The target was a DUF6538 domain-containing protein from Pseudomonadota.

Target sequence: MPKYLCREGSRFLFRRRVPDLLQDRLGCREIYRSLKTTVPKVARQRAAALFLASERVFAMAEVTELTDDDIRAAARHWLAQERWQET

Starting nanobody, numbered sequentially along the chain: DVQLVESGGGLVQPGGSLRLSCAYSGSIDGLEEVDWYRQAPGKERELVAGIRIGKGGAADSTNYADSVKGRFTISRDSAKNTVYLQMNSLKPEDTAVYYCNADILRGLIERGYWGQGTQVTVSS

All structures and binding outcomes described here were computed, and none was measured experimentally.

## Variant 1: Leu108 to Val

Leu108, in the binder's CDR3, was changed to Val. The leucine had nestled against target Cys28, Ile31, Ala75, Arg76 and Leu79 and formed a backbone hydrogen bond with Tyr32. The variant was predicted to bind worse than the starting design, which remained the current lead. No reliable complex emerged, but the shorter valine probably underfilled this largely hydrophobic pocket.

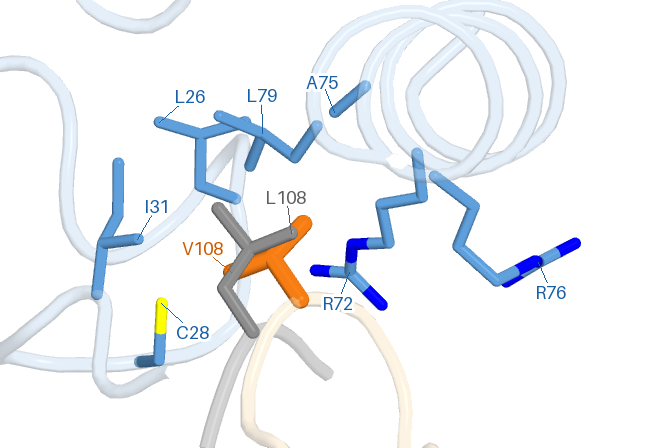
Leu108 to Val near target Cys28, Ile31 and Leu79, with the old side chain gray, the new one orange and target residues blue. Each close-up shows one of several predicted models, with close polar atoms joined by dashes; the text counts only contacts that most of the models share.

## Variant 2: Gly107 to Pro and Glu110 to Met

Both substitutions lay in CDR3. Gly107 had grazed target Arg76, while Glu110 had formed salt bridges with Arg33 and Arg83 and a backbone hydrogen bond with Tyr32. The pair brought a large predicted loss and was dropped. Its binding geometry was uncertain. Proline may have distorted the loop, and methionine removed a complementary charge, but their effects could not be separated.

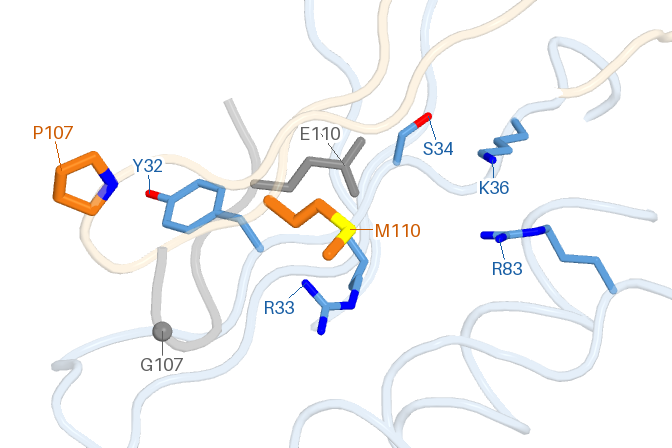
Gly107 to Pro and Glu110 to Met, with target Tyr32, Arg33 and Arg83.

## Variant 3: Arg52 to Lys

Arg52 in CDR2, which sat near the like charge of target Arg83, became Lys. Predicted binding was essentially unchanged, and arginine was retained. The lysine made no persistent target contact, while binder Glu33 gained packing on Arg83 and lost its salt bridge with Lys36. Any relief of repulsion may have been offset by that loss.

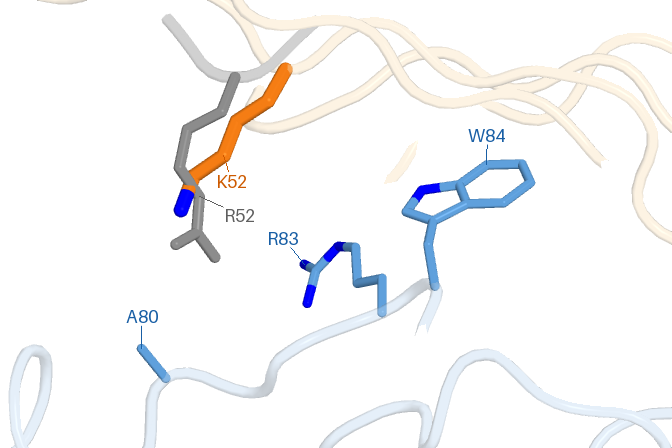
Arg52 to Lys beside target Ala80, Arg83 and Trp84.

## Variant 4: Ala58 to Tyr

Ala58, a CDR2 residue with no consistent target contact, was replaced by Tyr. The calculation favored this variant, and it became the current lead. The tyrosine also stayed clear of the target. Elsewhere, binder Glu32 gained a salt bridge with target Arg76, Arg52 packed against Ala80, and Lys55 approached the like charge of Arg76. The benefit was presumably indirect, perhaps through loop conformation.

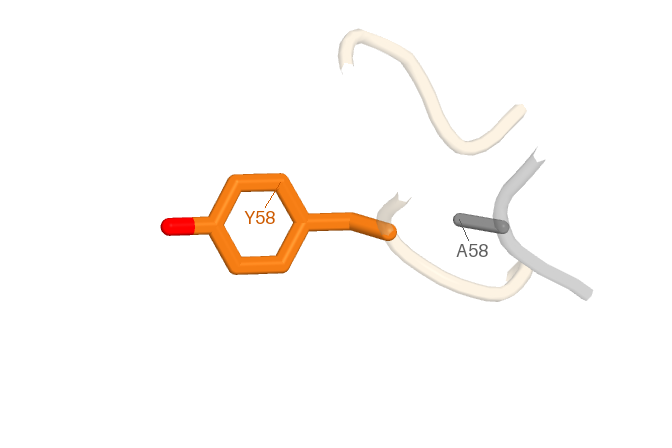
Ala58 to Tyr, with no target residue near enough to be drawn.

## Variant 5: Leu108 to Phe

Leu108, seated among target Cys28, Ile31, Ala75 and Leu79, was changed to Phe. The variant was predicted to bind more weakly than the current lead and was set aside. The ring occupied the same pocket, also reached target Leu26 and Arg76, and left the backbone bond to Tyr32 intact. These contacts did not explain the loss, although together with the valine result it suggested a pocket suited to leucine's size and shape.

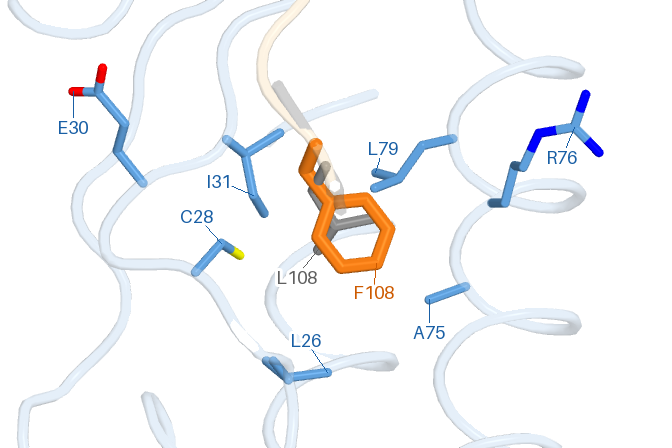
Leu108 to Phe among target Leu26, Cys28, Ile31 and Leu79.

## Variant 6: Glu33 to Ser and Arg111 to Lys

Glu33 in CDR1 had formed salt bridges with target Lys36 and Arg83 and a hydrogen bond with Trp84, whereas Arg111 in CDR3 had only brushed Tyr32. Replacing them with Ser and Lys gave a predicted gain, and both were carried forward. Ser33 hydrogen-bonded to target Lys36, and Lys111 made no lasting contact. Binder Glu32 now paired with Arg83, Tyr37 packed on Arg11 and Arg52 on Trp84, while Leu47 lost contact with Lys36 and Trp84. A smaller residue 33 may have let its neighbors settle, but neither substitution was tested alone.

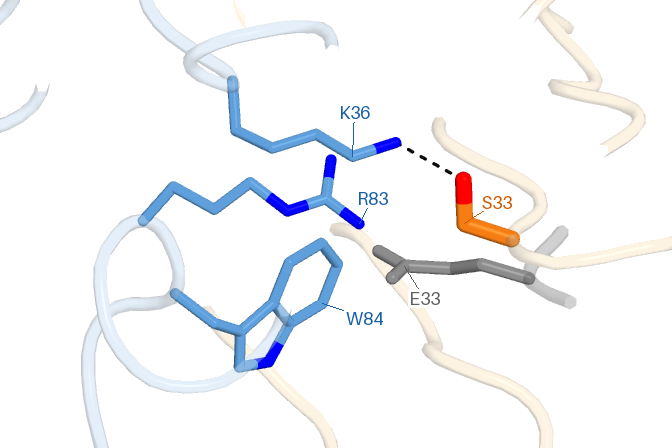
Glu33 to Ser, with target Lys36, Arg83 and Trp84.

## Variant 7: Ser33 to Gly

Binder Ser33, hydrogen-bonded to target Lys36, became Gly. This was expected to hurt binding greatly, so serine stayed. Glycine made no steady contact, and binder Glu110 picked up a salt bridge with Lys36. That new pairing apparently could not compensate for the missing hydroxyl or a more flexible CDR1.

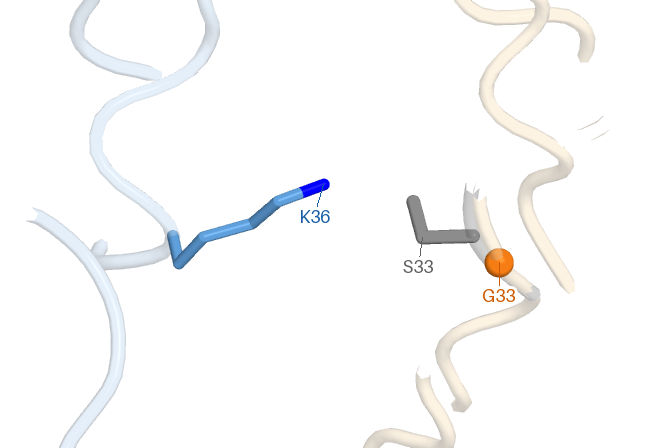
Ser33 to Gly near target Lys36.

## Variant 8: Glu110 to Asp

Glu110 in CDR3 was changed to Asp. It had bridged target Arg33 and Arg83 and hydrogen-bonded to the backbones of Tyr32 and Ser34. The calculation strongly disfavored the variant, and the current lead stood. Aspartate kept the contacts along the target strand but lost the salt bridge to helical Arg83, and binder Asn63 lost its packing on Trp84. The acid probably needed glutamate's extra methylene to span strand and helix.

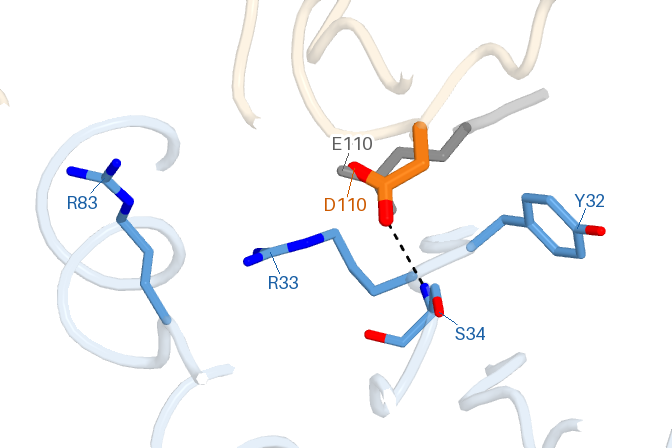
Glu110 to Asp, with target Tyr32, Arg33, Ser34 and Arg83.

## Variant 9: Lys55 to Arg

Lys55 in CDR2, which had no stable target contact in the current lead, was replaced by Arg. The calculation rated the two about equally, and lysine was kept. The arginine packed against target Arg76, where added contact and charge repulsion may have cancelled.

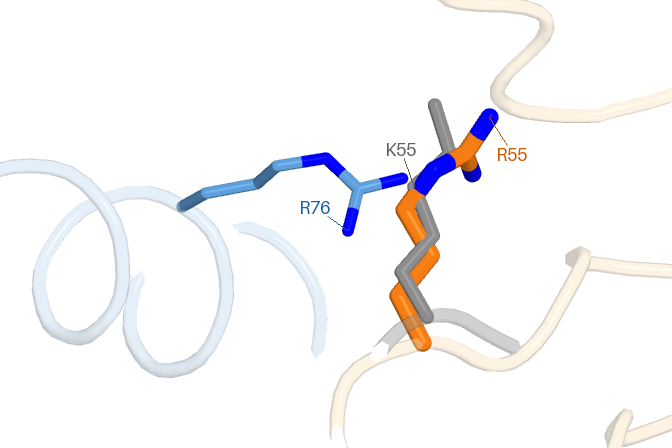
Lys55 to Arg beside target Arg76.

## Variant 10: Asn101 to Trp

Asn101 in CDR3, which had hydrogen-bonded to target Arg11, became Trp. A large predicted loss followed, and the substitution was discarded. The complex could not be modelled with confidence. The indole was plausibly too bulky for the site and could not accept a hydrogen bond as the amide had.

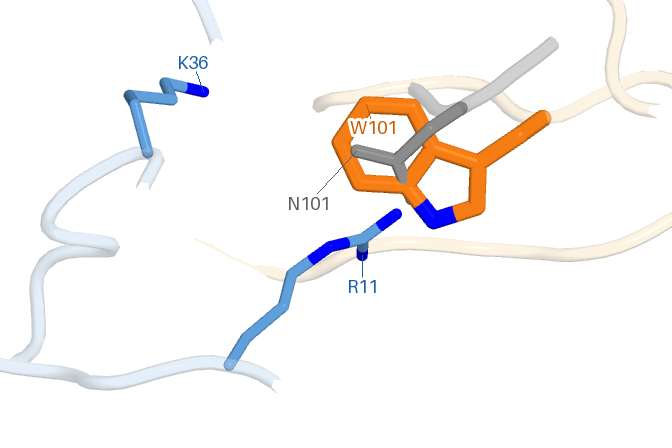
Asn101 to Trp near target Arg11 and Lys36.

## Variant 11: Ser33 to Gln

Ser33, the CDR1 hydrogen-bond partner of target Lys36, was changed to Gln. The variant was predicted to bind much worse and was not kept. No dependable binding mode was found. Glutamine may have crowded the site without offering the charge that let the similarly sized original glutamate pair with Lys36.

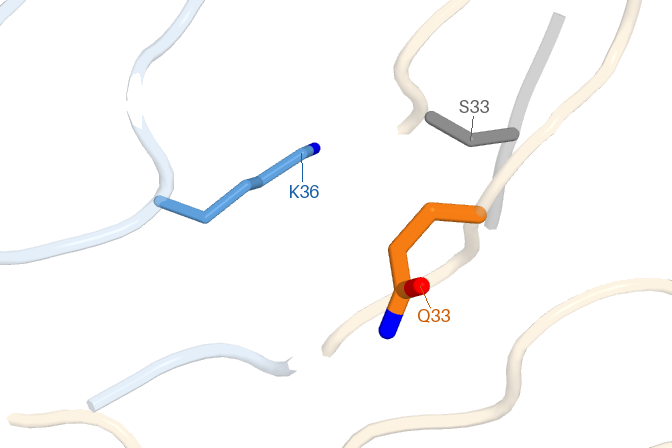
Ser33 to Gln near target Lys36.

## Variant 12: Leu105 to Tyr

Leu105 in CDR3 had lain against target Arg33 and Arg76 and was replaced by Tyr. This was strongly disfavored by the calculation, leaving the current lead in place. Tyrosine packed on and hydrogen-bonded to Arg33 but left Arg76. The binder shifted, and its Ser33 and Asp35 both lost their bonds to target Lys36. The larger ring seemed to fit only by displacing the wider interface.

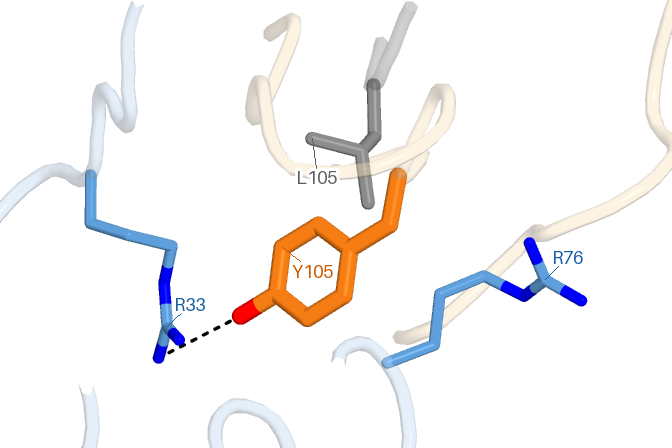
Leu105 to Tyr, with target Arg33 and Arg76.

## Variant 13: Asn101 to Arg

Binder Asn101, hydrogen-bonded to target Arg11, was changed to Arg. The variant was predicted to bind far more weakly and was dropped. Its placement on the target was unresolved. Like tryptophan, arginine was probably too large, and it would also have brought positive charge toward target Arg11 and Lys36.

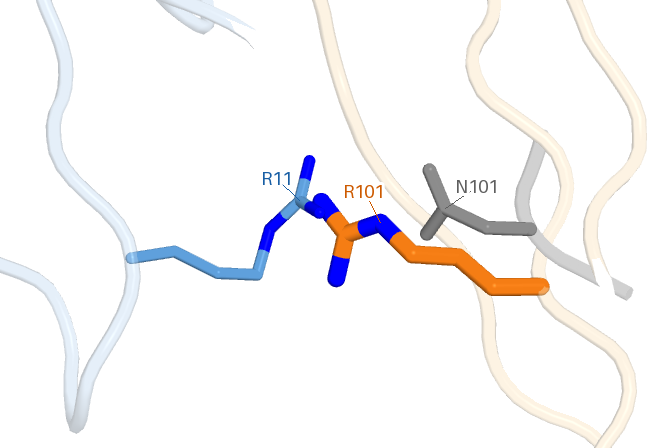
Asn101 to Arg near target Arg11.

## Variant 14: Tyr58 to Ile

Tyr58 in CDR2, which made no regular contact with the target, became Ile. Predicted binding stayed about level, and tyrosine was retained. Isoleucine likewise made no regular contact, suggesting that the earlier gain over alanine did not require an aromatic ring.

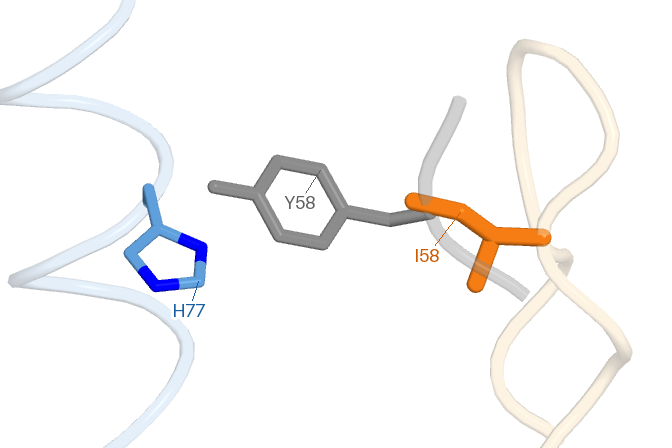
Tyr58 to Ile, with target His77.

## Variant 15: Gly50 to Ala

Gly50 in CDR2, in marginal contact with target Trp84, was replaced by Ala. The variant was predicted to bind more tightly and became the current lead. The new methyl group packed against Trp84. Binder Asp35 and Leu47 gained packing on target Lys36, and Leu47 formed a backbone hydrogen bond with Thr38, although the salt bridge from binder Glu32 to Arg83 was lost. Alanine likely filled a small gap beside the indole.

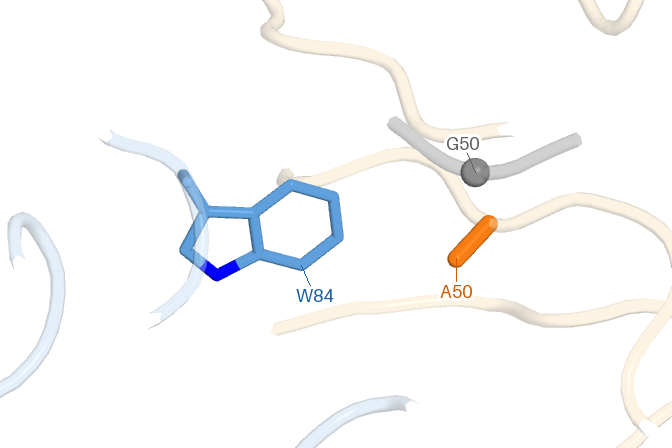
Gly50 to Ala beside target Trp84.

## Variant 16: Glu32 to Ile

Glu32 in CDR1, which only skimmed target Ala80 and Arg83, was changed to Ile. The substitution was expected to hurt substantially and was rejected. Isoleucine still brushed Arg83, and binder Asp35 lost its packing on Lys36. Such small contact changes hardly explained the result, but the glutamate may have helped to offset the surrounding positive charge.

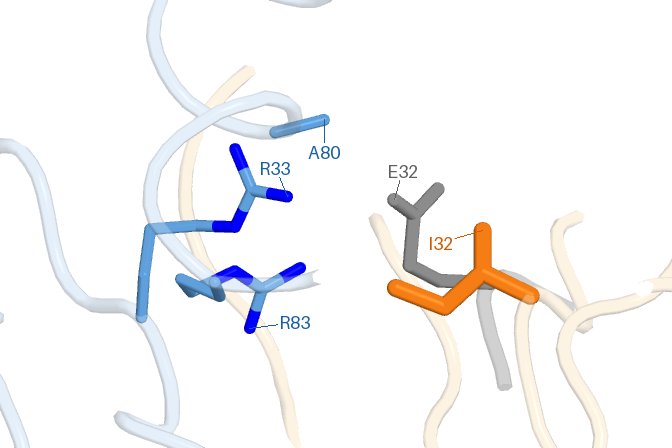
Glu32 to Ile, with target Arg33, Ala80 and Arg83.

## Variant 17: Leu108 to Ile and Glu110 to Asp

In CDR3, Leu108 had filled the pocket around target Ile31 and Leu79, and Glu110 had run along Tyr32, Arg33 and Ser34 while pairing with Arg83. Changing them to Ile and Asp produced a large predicted loss, and neither was kept. No trustworthy complex was obtained. Asp110 alone had been strongly disfavored in an earlier lead and could account for the result, leaving the effect of isoleucine unknown.

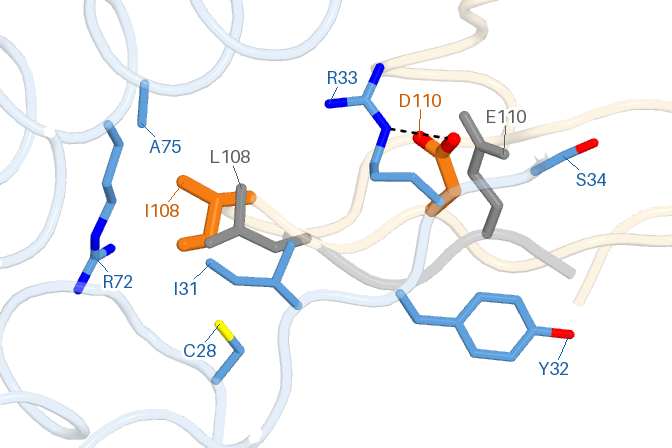
Leu108 to Ile and Glu110 to Asp, with target Cys28, Ile31, Tyr32 and Arg33.

## Variant 18: Asp35 to Thr

Asp35 in CDR1, which packed on target Lys36 and formed a salt bridge with it, became Thr. The variant was predicted to bind far worse, so aspartate stayed. The binder moved, bringing Thr35 and Ala50 against target Glu86 and breaking the links from binder Ser33 to Lys36 and Glu44 to Arg7. The Asp35 salt bridge had probably helped to fix the binder's orientation.

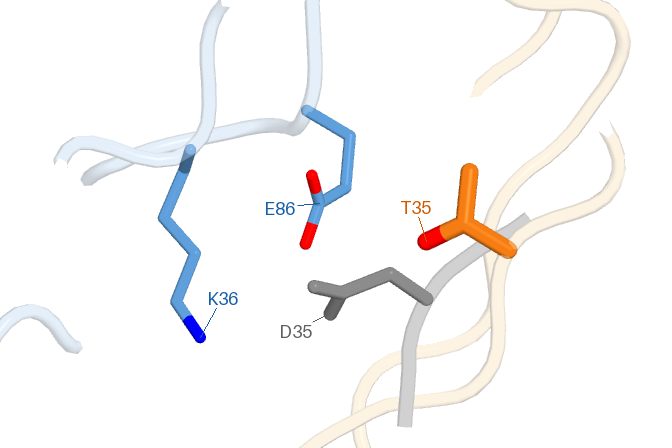
Asp35 to Thr, with target Lys36 and Glu86.

## Variant 19: Asp103 to Phe

Asp103 in CDR3, salt-bridged to target Arg11 and Lys36, was replaced by Phe. The calculation disfavored this heavily, and the current lead was unchanged. The model gave no credible binding arrangement. A bulky nonpolar ring presumably left these basic side chains without an acidic partner.

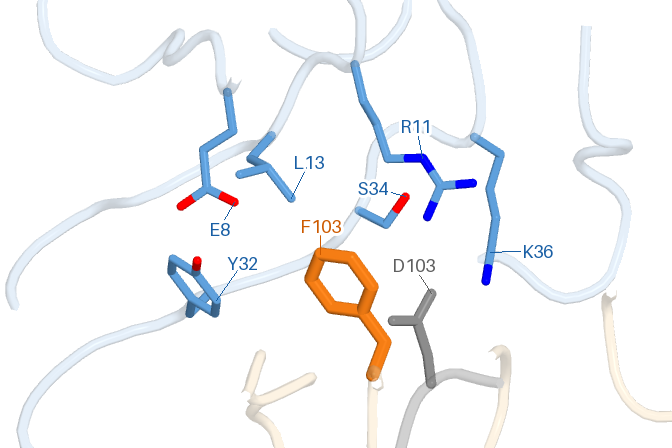
Asp103 to Phe near target Arg11, Tyr32 and Lys36.

## Final design and target preferences

The best design overall was variant 15, which combined Glu33 to Ser, Gly50 to Ala, Ala58 to Tyr and Arg111 to Lys. It was predicted to bind far better than the starting nanobody, with a confidently modelled interface.

Final sequence: DVQLVESGGGLVQPGGSLRLSCAYSGSIDGLESVDWYRQAPGKERELVAAIRIGKGGYADSTNYADSVKGRFTISRDSAKNTVYLQMNSLKPEDTAVYYCNADILRGLIEKGYWGQGTQVTVSS

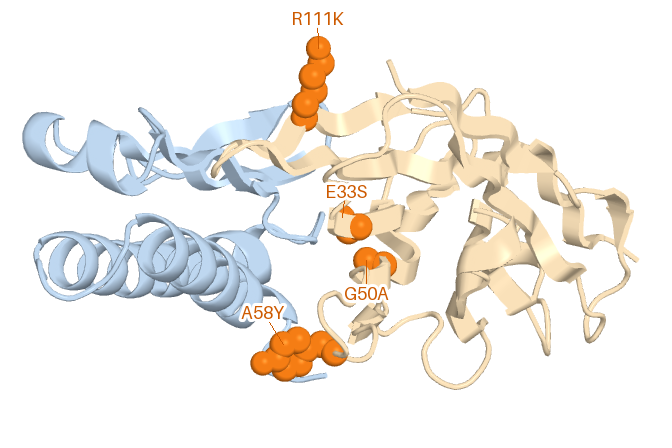
The final complex, with the target pale blue, the binder pale orange and side chains that differ from the start as orange spheres.

The predictions favored well-placed acids against this basic surface: binder Asp35 for target Lys36, Asp103 for Arg11 and Lys36, and Glu110 with enough length to reach Arg83. Glu32 was also preferred to isoleucine despite little direct contact. Small polar residues suited binder positions 33 and 101, with serine near target Lys36 and asparagine near Arg11.

Nonpolar contacts depended on fit. The calculation favored binder Leu108 in the pocket lined by target Cys28, Ile31, Ala75 and Leu79, Leu105 against Arg33 and Arg76, and Ala50 against Trp84. Backbone hydrogen bonds from binder residues 108 and 110 tied CDR3 to target Tyr32. Framework residues Tyr37, Glu44, Leu47 and Trp114 also contacted the target but were not varied, and binder positions 52, 55 and 58 tolerated some exchange. The changes to avoid, according to the predictions, were removing or shortening the acids at 32, 35, 103 and 110, placing bulky residues at 101 or 105, using glycine or glutamine at 33, and making Leu108 smaller or larger.